# Mutating a Minibinder Against a Tail Fiber Protein

The starting design is an 82-residue minibinder that lays its first strand alongside a strand of its target, a tail fiber protein, with a helix packed on either side.

Target sequence: MSYGLSTFNINENFRSLSLQRKGRANFSNKIATIQAASDEIIVIKYSDGQVCLLYRENGIATLATENATFAEYLIFSTNVPKSGGYGIEVYNSAGNVVFSSNHKFLRPIEYVDLNPSKNVFRFTGQANRQYGIILSNFGFDFVINYDNGYSTSRSAKVSGNFIEFGFCKYHYSGLYKTGMSYNSKAMYFNALVVDITGY

Starting design: RLKVSAKARKRLESGEMKEFGAEGMEEIRALREEQKESPLFFRFRSKDGETVELPLADLSDEEVLGYLVELEEEQEEEAAAQ

In silico complex, binder last:
């Protein structure tokens, strides 16, 4: 699976994803990794710089940056942890739990179109809330000149109620990652902002 | 149907509640607004084993908040019994 979001949409299915674990990825030589199964959703909770997803392969997400030293992340999946037996749940007509007092579920807010032609450079949410972004392929433009090339990827910096969208250049020599080829056809995708207050 | 302890009812009436109750209420309000054309269902299971289950649309915000406050009281009682 090349990307983490290809099988999901913003409807009721996103709300049934539950928080499994938290973590921190440290960048070394502008690269970091996050261990996450192909069906697990990675949310960037905080980063001290612009970060982007290069690819996901073999249960590992590879991130790139120009200037971050770390990113904090949350992992969500459809695996619902065992509850303590009492509490409150809200569920939909399909039987999926979308709120639980014993579990933390993904709280989608909106898609953001990150095509550069849209000139979107930030998301600002409510001051008393915290937001994250699903680490997905935000988009890229790939240039090859003989055996050398670079990718310019859309990127995000996440802090509190504020997300800055930017670009990361990653110098790429040699083999293609993820089967993308050649011809610098830019591809850009929507990103999904989520509310992570209290997570 | 709503069987809230006297302590929880007093806290509800005073407007005091813990961060959990406020967060939970805001999440459920957001769900009501976002999915108002999709039926949602509410389930509460008390420490005593009592279960309340009904369409979310049949509950007012005050009733939902009452359940959240009751849960906070039960959690506080459990922690104090340590």
């Amino acid at each position: 699976m090349s990307y983490g979001l290809s099988t999901f949409n913003i409807n009721e299915n996103f709300r049934s994803l539950s928080l499994q674990r938290k973590g921190r990825a440290n960048f070394s030589n502008k690269i970091a990794t996050i261990q996450a199964a192909s069906d697990e959703i990675i949310v960037i909770k905080y980063s001290d710089g612009q970060v982007c997803l290069l690819y996901r392969e073999n249960g590992i997400a590879t991130l790139a940056t120009e200037n971050a030293t770390f990113a904090e992340y949350l992992i969500f999946s459809t695996n619902v942890p065992k509850s303590g037996g009492y509490g409150i749940e809200v569920y939909n007509s399909a039987g999926n739990v979308v709120f639980s007092s014993n579990h933390k579920f993904l709280r989608p807010i909106e898609y953001v179109d990150l095509n550069p032609s849209k000139n979107v450079f930030r998301f600002t949410g409510q001051a008393n809330r915290q937001y994250g972004i699903i680490l997905s392929n935000f988009g890229f433009d790939f240039v090859i000149n003989y055996d050398n090339g670079y990718s310019t990827s859309r990127s995000a910096k996440v802090s509190g109620n504020f997300i800055e969208f930017g670009f990361c250049k990653y110098h790429y020599s040699g083999l293609y990652k993820t089967g993308m080829s050649y011809n610098s056809k830019a591809m850009y995708f929507n990103a999904l902002v989520v509310d992570i207050t209290g997570y | 149907r709503l069987k809230v302890s006297a302590k929880a009812r007093k806290r509800l009436e005073s407007g005091e509640m813990k961060e959990f109750g406020a967060e939970g209420m805001e999440e459920i309000r957001a769900l009501r607004e976002e999915q108002k054309e999709s039926p949602l269902f509410f389930r509460f299971r008390s420490k005593d084993g009592e279960t309340v289950e009904l369409p979310l649309a049949d509950l007012s915000d005050e009733e939902v908040l009452g359940y959240l406050v009751e849960l906070e009281e039960e959690q506080e009682e459990e922690a104090a019994a340590q």

Binder Phe41, Arg43 and Arg45 form backbone hydrogen bonds with target Tyr91, Glu89 and Gly87. The binder's second helix covers target Val98 and Phe99, and its third covers target Tyr86 and Ile88.

None of these binders has been made or assayed; all structures and outcomes are predictions. Each mutant is compared with the parent sequence, the best design so far. Mutations are always in the binder.

## Mutant 1

Phe41→Thr removes a ring lying against target Tyr91, Asn92 and Ser93, while Ser46→Lys lengthens a residue grazing target Tyr86. The modelled interface is about as good as before, so the parent sequence stays.

Threonine packs only on Tyr91 but keeps the backbone hydrogen bond, which may matter more than the ring. Lys46 remains peripheral.

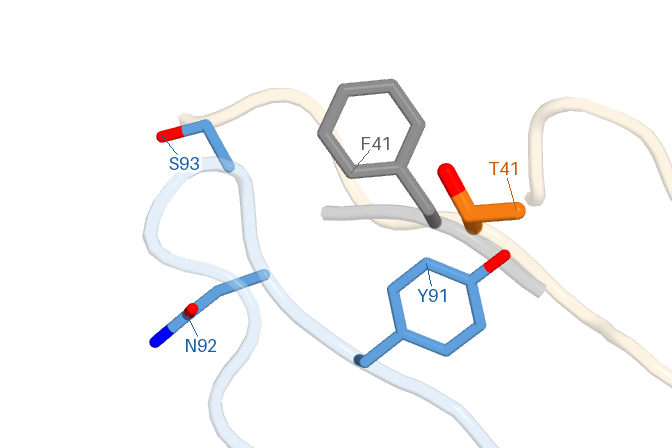
Phe41→Thr beside target Tyr91, Asn92 and Ser93, with the old side chain gray, the new one orange and target residues blue. These views use one predicted model apiece and draw its polar contacts as dashes; some don't hold up in repeat predictions, and the text doesn't count them.

## Mutant 2

Leu40→Arg and Leu56→Val alter two loop residues: the first packs on target Val90 and Asn92, and the second just reaches Val90. The modelled interface deteriorates sharply, and both mutations are dropped.

No reliable pose emerges. A charge beside nonpolar Val90 may be costly, though the shorter residue 56 could also contribute.

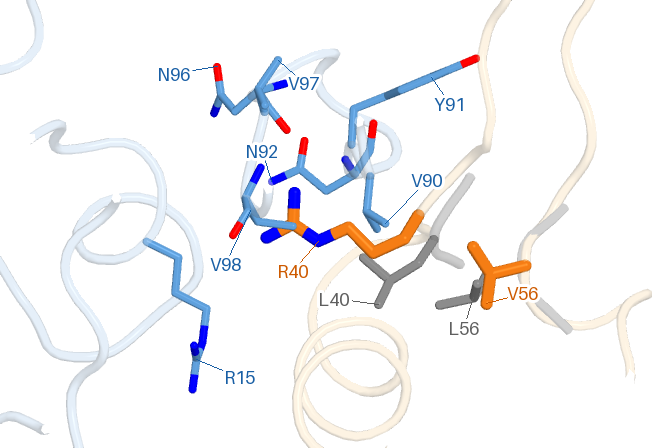
Leu40→Arg and Leu56→Val, overlaid on the parent's pose near target Val90 and Asn92.

## Mutant 3

Leu31→Gln changes a contact with target Arg15 and Val98, and Phe44→Asp one with target Ile88. This mutant is predicted to bind far more weakly and is discarded.

Its placement is uncertain. Both mutations put polar groups where hydrocarbon met the target, so either could spoil the packing.

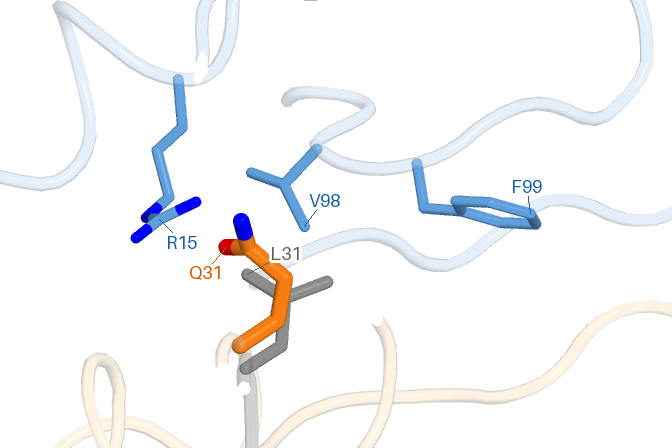
Leu31→Gln, superimposed on the parent's pose beside target Arg15, Val98 and Phe99.

## Mutant 4

Glu27→Leu replaces a residue that packs on target Phe99 and forms a salt bridge with target Arg107. Glu78→Asp shortens one that packs on and hydrogen-bonds to target Tyr86. The modelled interaction hardly changes, and the parent sequence is retained.

The binder shifts, with Leu27 still on Phe99 and Asp78 keeping only the hydrogen bond. The salt bridge appears dispensable here, perhaps because leucine suits the aromatic surface.

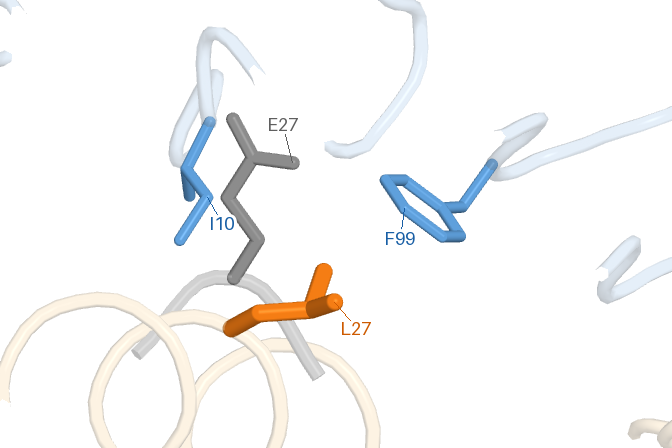
Glu27→Leu near target Ile10 and Phe99, with the old binder overlaid on the new pose.

## Mutant 5

Gly24→Ala adds a methyl group where the binder skims target Phe99, and Leu40→Tyr puts a ring at the contact with target Val90 and Asn92. The modelled interface improves, making this the parent sequence.

Ala24 packs on Phe99, while Tyr40 keeps leucine's partners and also reaches target Val98. Both plausibly cover more nonpolar surface, and alanine also favors a helix, but their contributions cannot be separated.

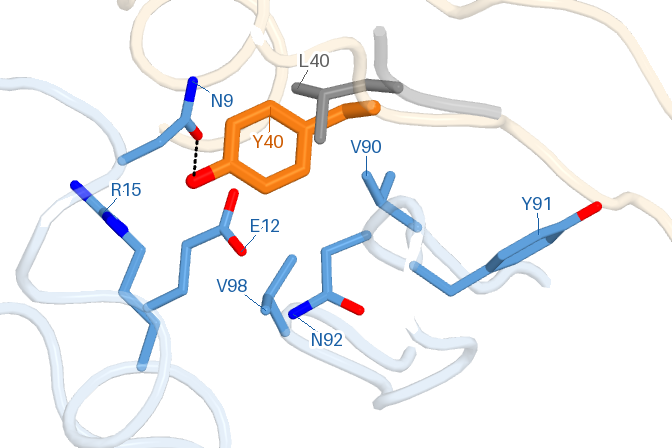
Leu40→Tyr among target Val90, Asn92 and Val98.

## Mutant 6

Ala30→Val enlarges a residue with no steady target contact; Lys47→Arg replaces one resting on target Tyr86. The modelled interaction gets stronger, and both mutations are carried forward.

Val30 only brushes target Arg15, and Arg47 still rests on Tyr86. Arginine's flat, charged end may suit the ring, but the contacts do little to explain the gain.

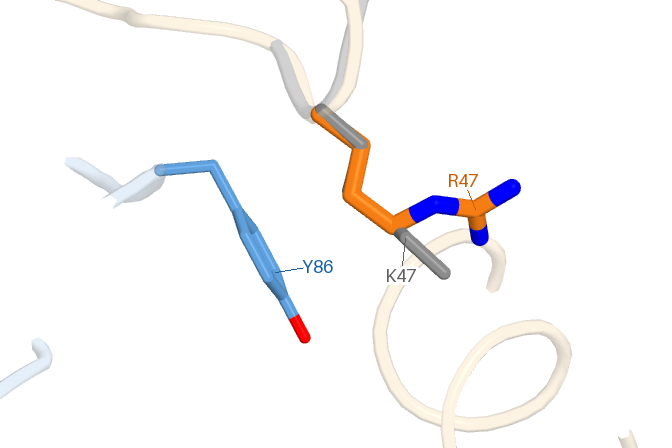
Lys47→Arg next to target Tyr86.

## Mutant 7

Ile28→Val trims a side chain on target Phe99, and Tyr67→Arg places a charge at a glancing contact with target Ile88. The modelled interface deteriorates badly, so neither is kept.

Both contacts persist, but binder Leu71 loses its packing on Ile88, and binder Glu78 its packing on target Tyr86. This suggests a disturbed third helix, though either mutation could be responsible.

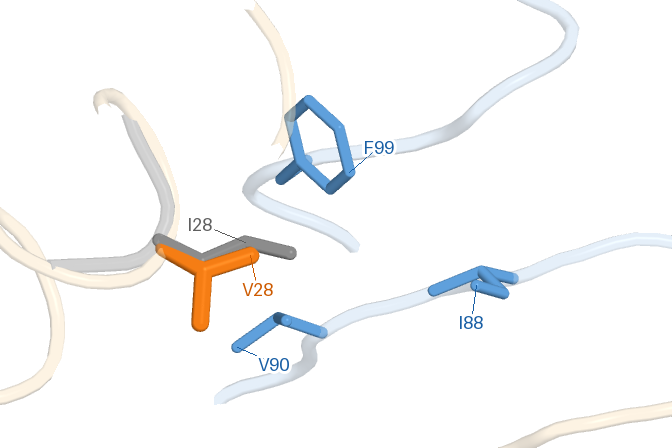
Ile28→Val near target Ile88, Val90 and Phe99.

## Mutant 8

Phe41→Tyr adds a hydroxyl to the ring on target Tyr91, Asn92 and Ser93. Gln75→Arg lengthens a side chain on target Tyr86. Predicted to bind more tightly, this mutant becomes the parent sequence.

Tyr41 keeps its backbone hydrogen bond and packs on Tyr91 and Ser93. Arg75 stays on Tyr86 and hydrogen-bonds to the backbone of target Ser101, which binder Phe20 no longer packs against. The new bond may explain the gain, but Arg75 is not tried alone.

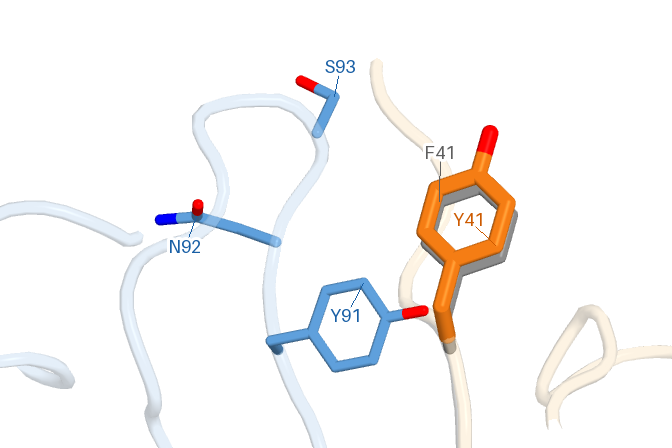
Phe41→Tyr alongside target Tyr91, Asn92 and Ser93.

## Mutant 9

Glu27→Lys reverses the charge facing target Phe99 and Arg107, and Leu56→Gln makes a residue now packed on target Val90 polar. The modelled interaction gets much weaker, and the pair is rejected.

The binder has no dependable pose. Repulsion from Arg107 and lost nonpolar packing on Val90 are both plausible causes.

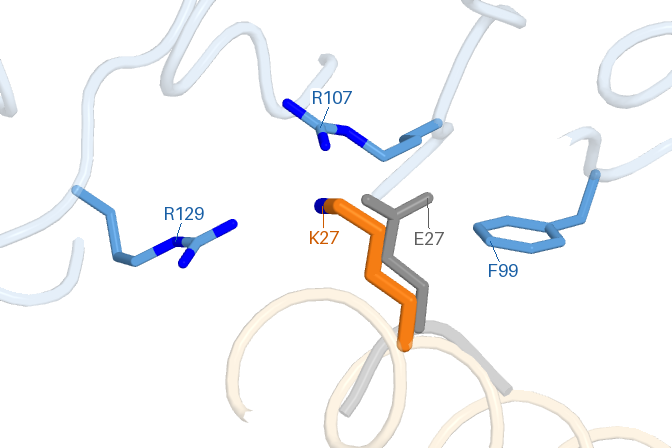
Glu27→Lys, overlaid on the parent's pose near target Phe99, Arg107 and Arg129.

## Mutant 10

Phe42→Ile exchanges a ring on target Ile88 for a branched chain, while Ser46→Asp adds a charge at the fringe of target Tyr86. Binding is predicted to be far weaker, and the parent sequence stands.

Ile42 touches both Ile88 and target Val90, and Asp46 stays marginal, but binder Arg75 loses its packing on Tyr86. The ring may support the binder's fold, or aspartate may unsettle the strand; the contacts cannot decide.

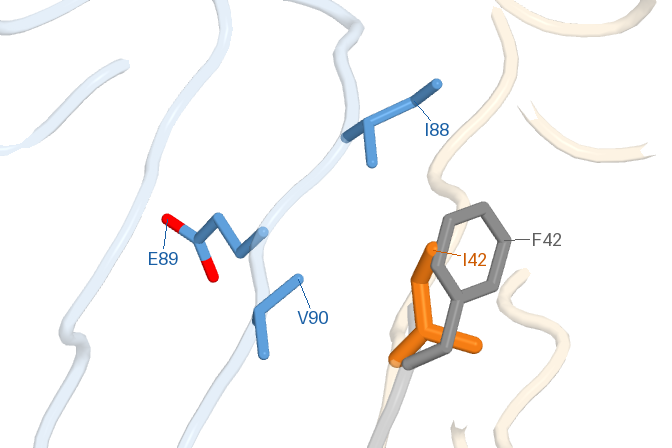
Phe42→Ile opposite target Ile88, Glu89 and Val90.

## Mutant 11

Glu27→Arg replaces the salt-bridge partner of target Arg107, and Leu31→Phe enlarges a residue nestled against target Arg15, Val90 and Val98. A large deterioration of the modelled interface rules out the pair.

Arg27 packs on target Phe99 and Phe105 and hydrogen-bonds to the backbone of target Leu106, but leaves Arg107. Phe31 retains only Val98. Like charges may repel, and the ring may fit less well than leucine.

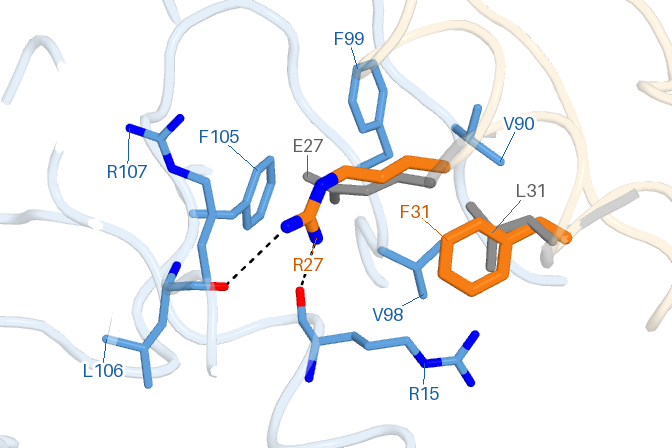
Glu27→Arg and Leu31→Phe near target Val98, Phe99 and Arg107, with the old binder overlaid on the new pose.

## Mutant 12

Glu27→Asp shortens the acid on target Phe99 and Arg107; Ser46→Ala removes a hydroxyl near target Tyr86. The modelled interface holds steady, leaving the parent sequence in place.

Asp27 preserves the packing and salt bridge, and Ala46 stays at the margin, which probably explains the tolerance.

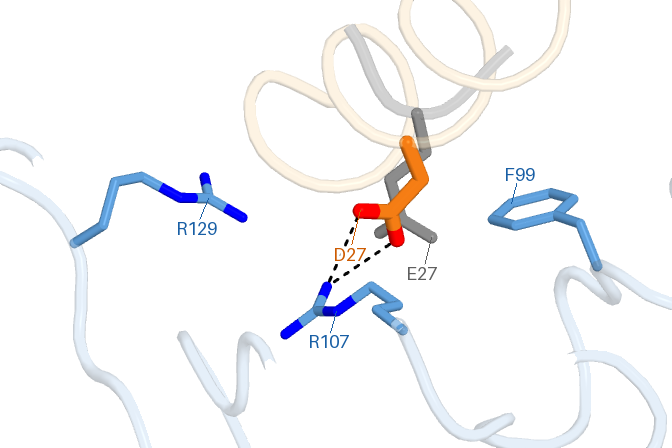
Glu27→Asp beside target Phe99, Arg107 and Arg129.

## Mutant 13

Glu27→Tyr brings a ring to target Phe99 and Arg107. Arg45→Lys alters a residue that packs on target Gly85 and Tyr86 and pairs with the backbone of target Gly87. The modelled interaction weakens greatly, and neither mutation is adopted.

Tyr27 keeps the packing and trades the salt bridge for a hydrogen bond to target Arg15. Lys45 loses Gly85, and binder Glu53 loses its hydrogen bond to target Tyr91. Since leucine is tolerated at 27 in an earlier parent, the missing bridge is probably not the whole explanation.

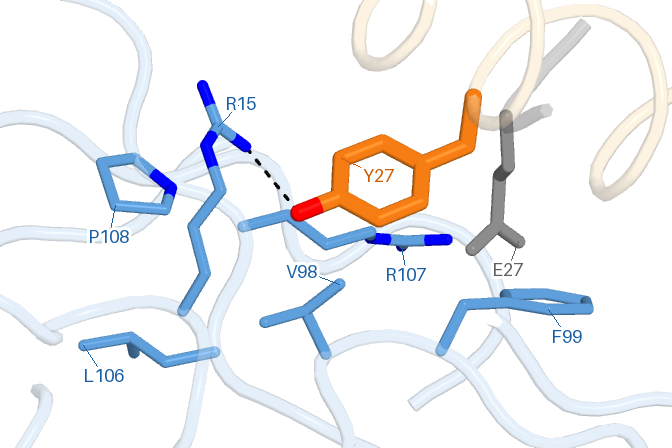
Glu27→Tyr among target Arg15, Phe99 and Arg107.

## Mutant 14

Arg43→Glu reverses a charge that pairs with target Glu89, in a side chain also lying on target Tyr91. Phe44→Leu shrinks a contact with target Ile88. The mutant is predicted to bind much more weakly and is set aside.

No trustworthy pose is found. Glu43 would probably repel Glu89, and leucine may leave a gap over Ile88.

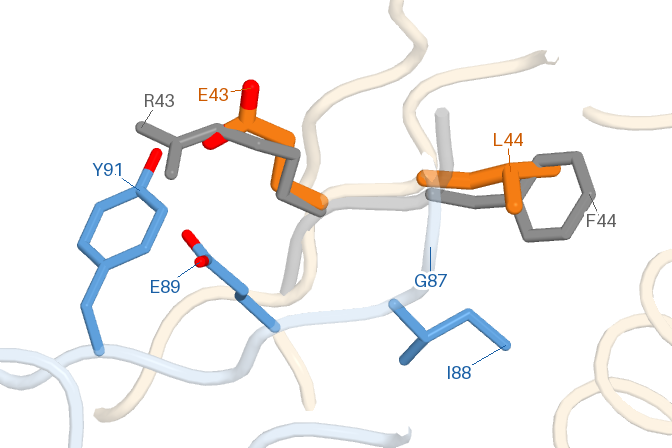
Arg43→Glu and Phe44→Leu across from target Ile88, Glu89 and Tyr91.

## Mutant 15

Glu27→Pro changes the helical residue on target Phe99 and Arg107, and Ser46→His enlarges the one skirting target Tyr86. The modelled interface deteriorates severely, so the parent sequence remains.

Pro27 keeps its packing without the salt bridge, and His46 is still peripheral. Binder Arg45 gains a bridge to target Glu89, while binder Glu23 loses one to target Arg129. Proline lacks a backbone amide hydrogen and may distort the helix, though histidine could share the blame.

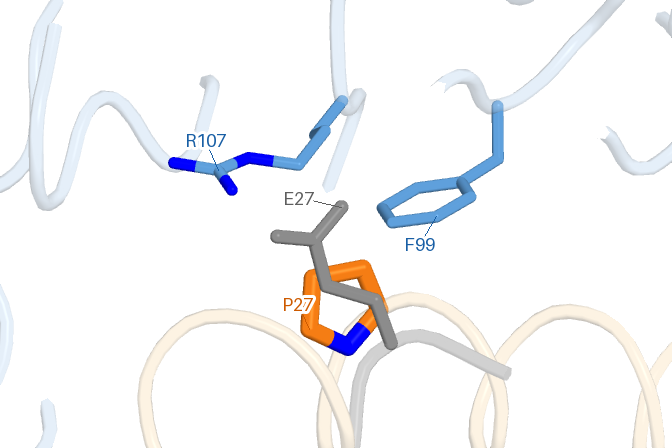
Glu27→Pro against target Phe99 and Arg107.

## The resulting design

Mutant 8 is the best overall, carrying Gly24→Ala, Ala30→Val, Leu40→Tyr, Phe41→Tyr, Lys47→Arg and Gln75→Arg. Its modelled interface is confidently predicted and far better than that of the starting design.

Final sequence: RLKVSAKARKRLESGEMKEFGAEAMEEIRVLREEQKESPYYFRFRSRDGETVELPLADLSDEEVLGYLVELEEEREEEAAAQ

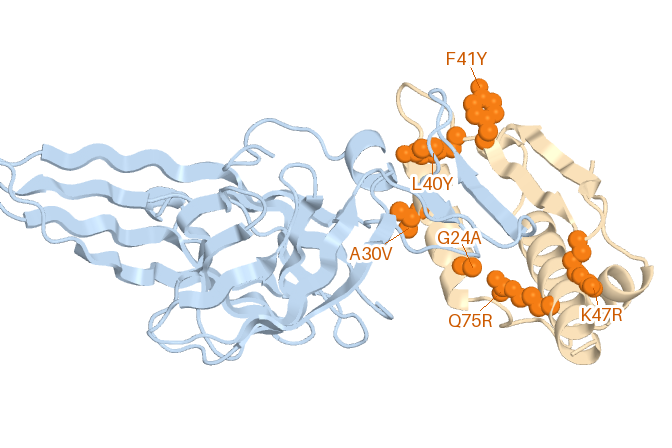
The final complex, with the target pale blue, the binder pale orange and side chains that differ from the start as orange spheres.

## What this target wants

Because the mutations come in pairs, single-position preferences are inferences. The predictions favor a binder strand paired with target Gly87, Glu89 and Tyr91, with Arg43 complementing Glu89 and Phe42 and Phe44 covering target Ile88. Around target Val90, Val98 and Phe99, they favor nonpolar or aromatic binder side chains: Ala24, Ile28, Leu31, Tyr40 and Leu56.

Target Tyr86 is best served in these models by binder arginines at 45, 47 and 75, alongside Leu71 and Glu78. Binder acids at 23, 27 and 34 complement target Arg129, Arg107 and Arg15, although leucine also appears tolerated at 27. Binder positions 41 and 46 allow some variation.

The predictions argue against placing like charges opposite target Glu89 or Arg107, putting polar groups into the nonpolar contacts, replacing the strand's phenylalanines at 42 and 44, and introducing proline into the second helix.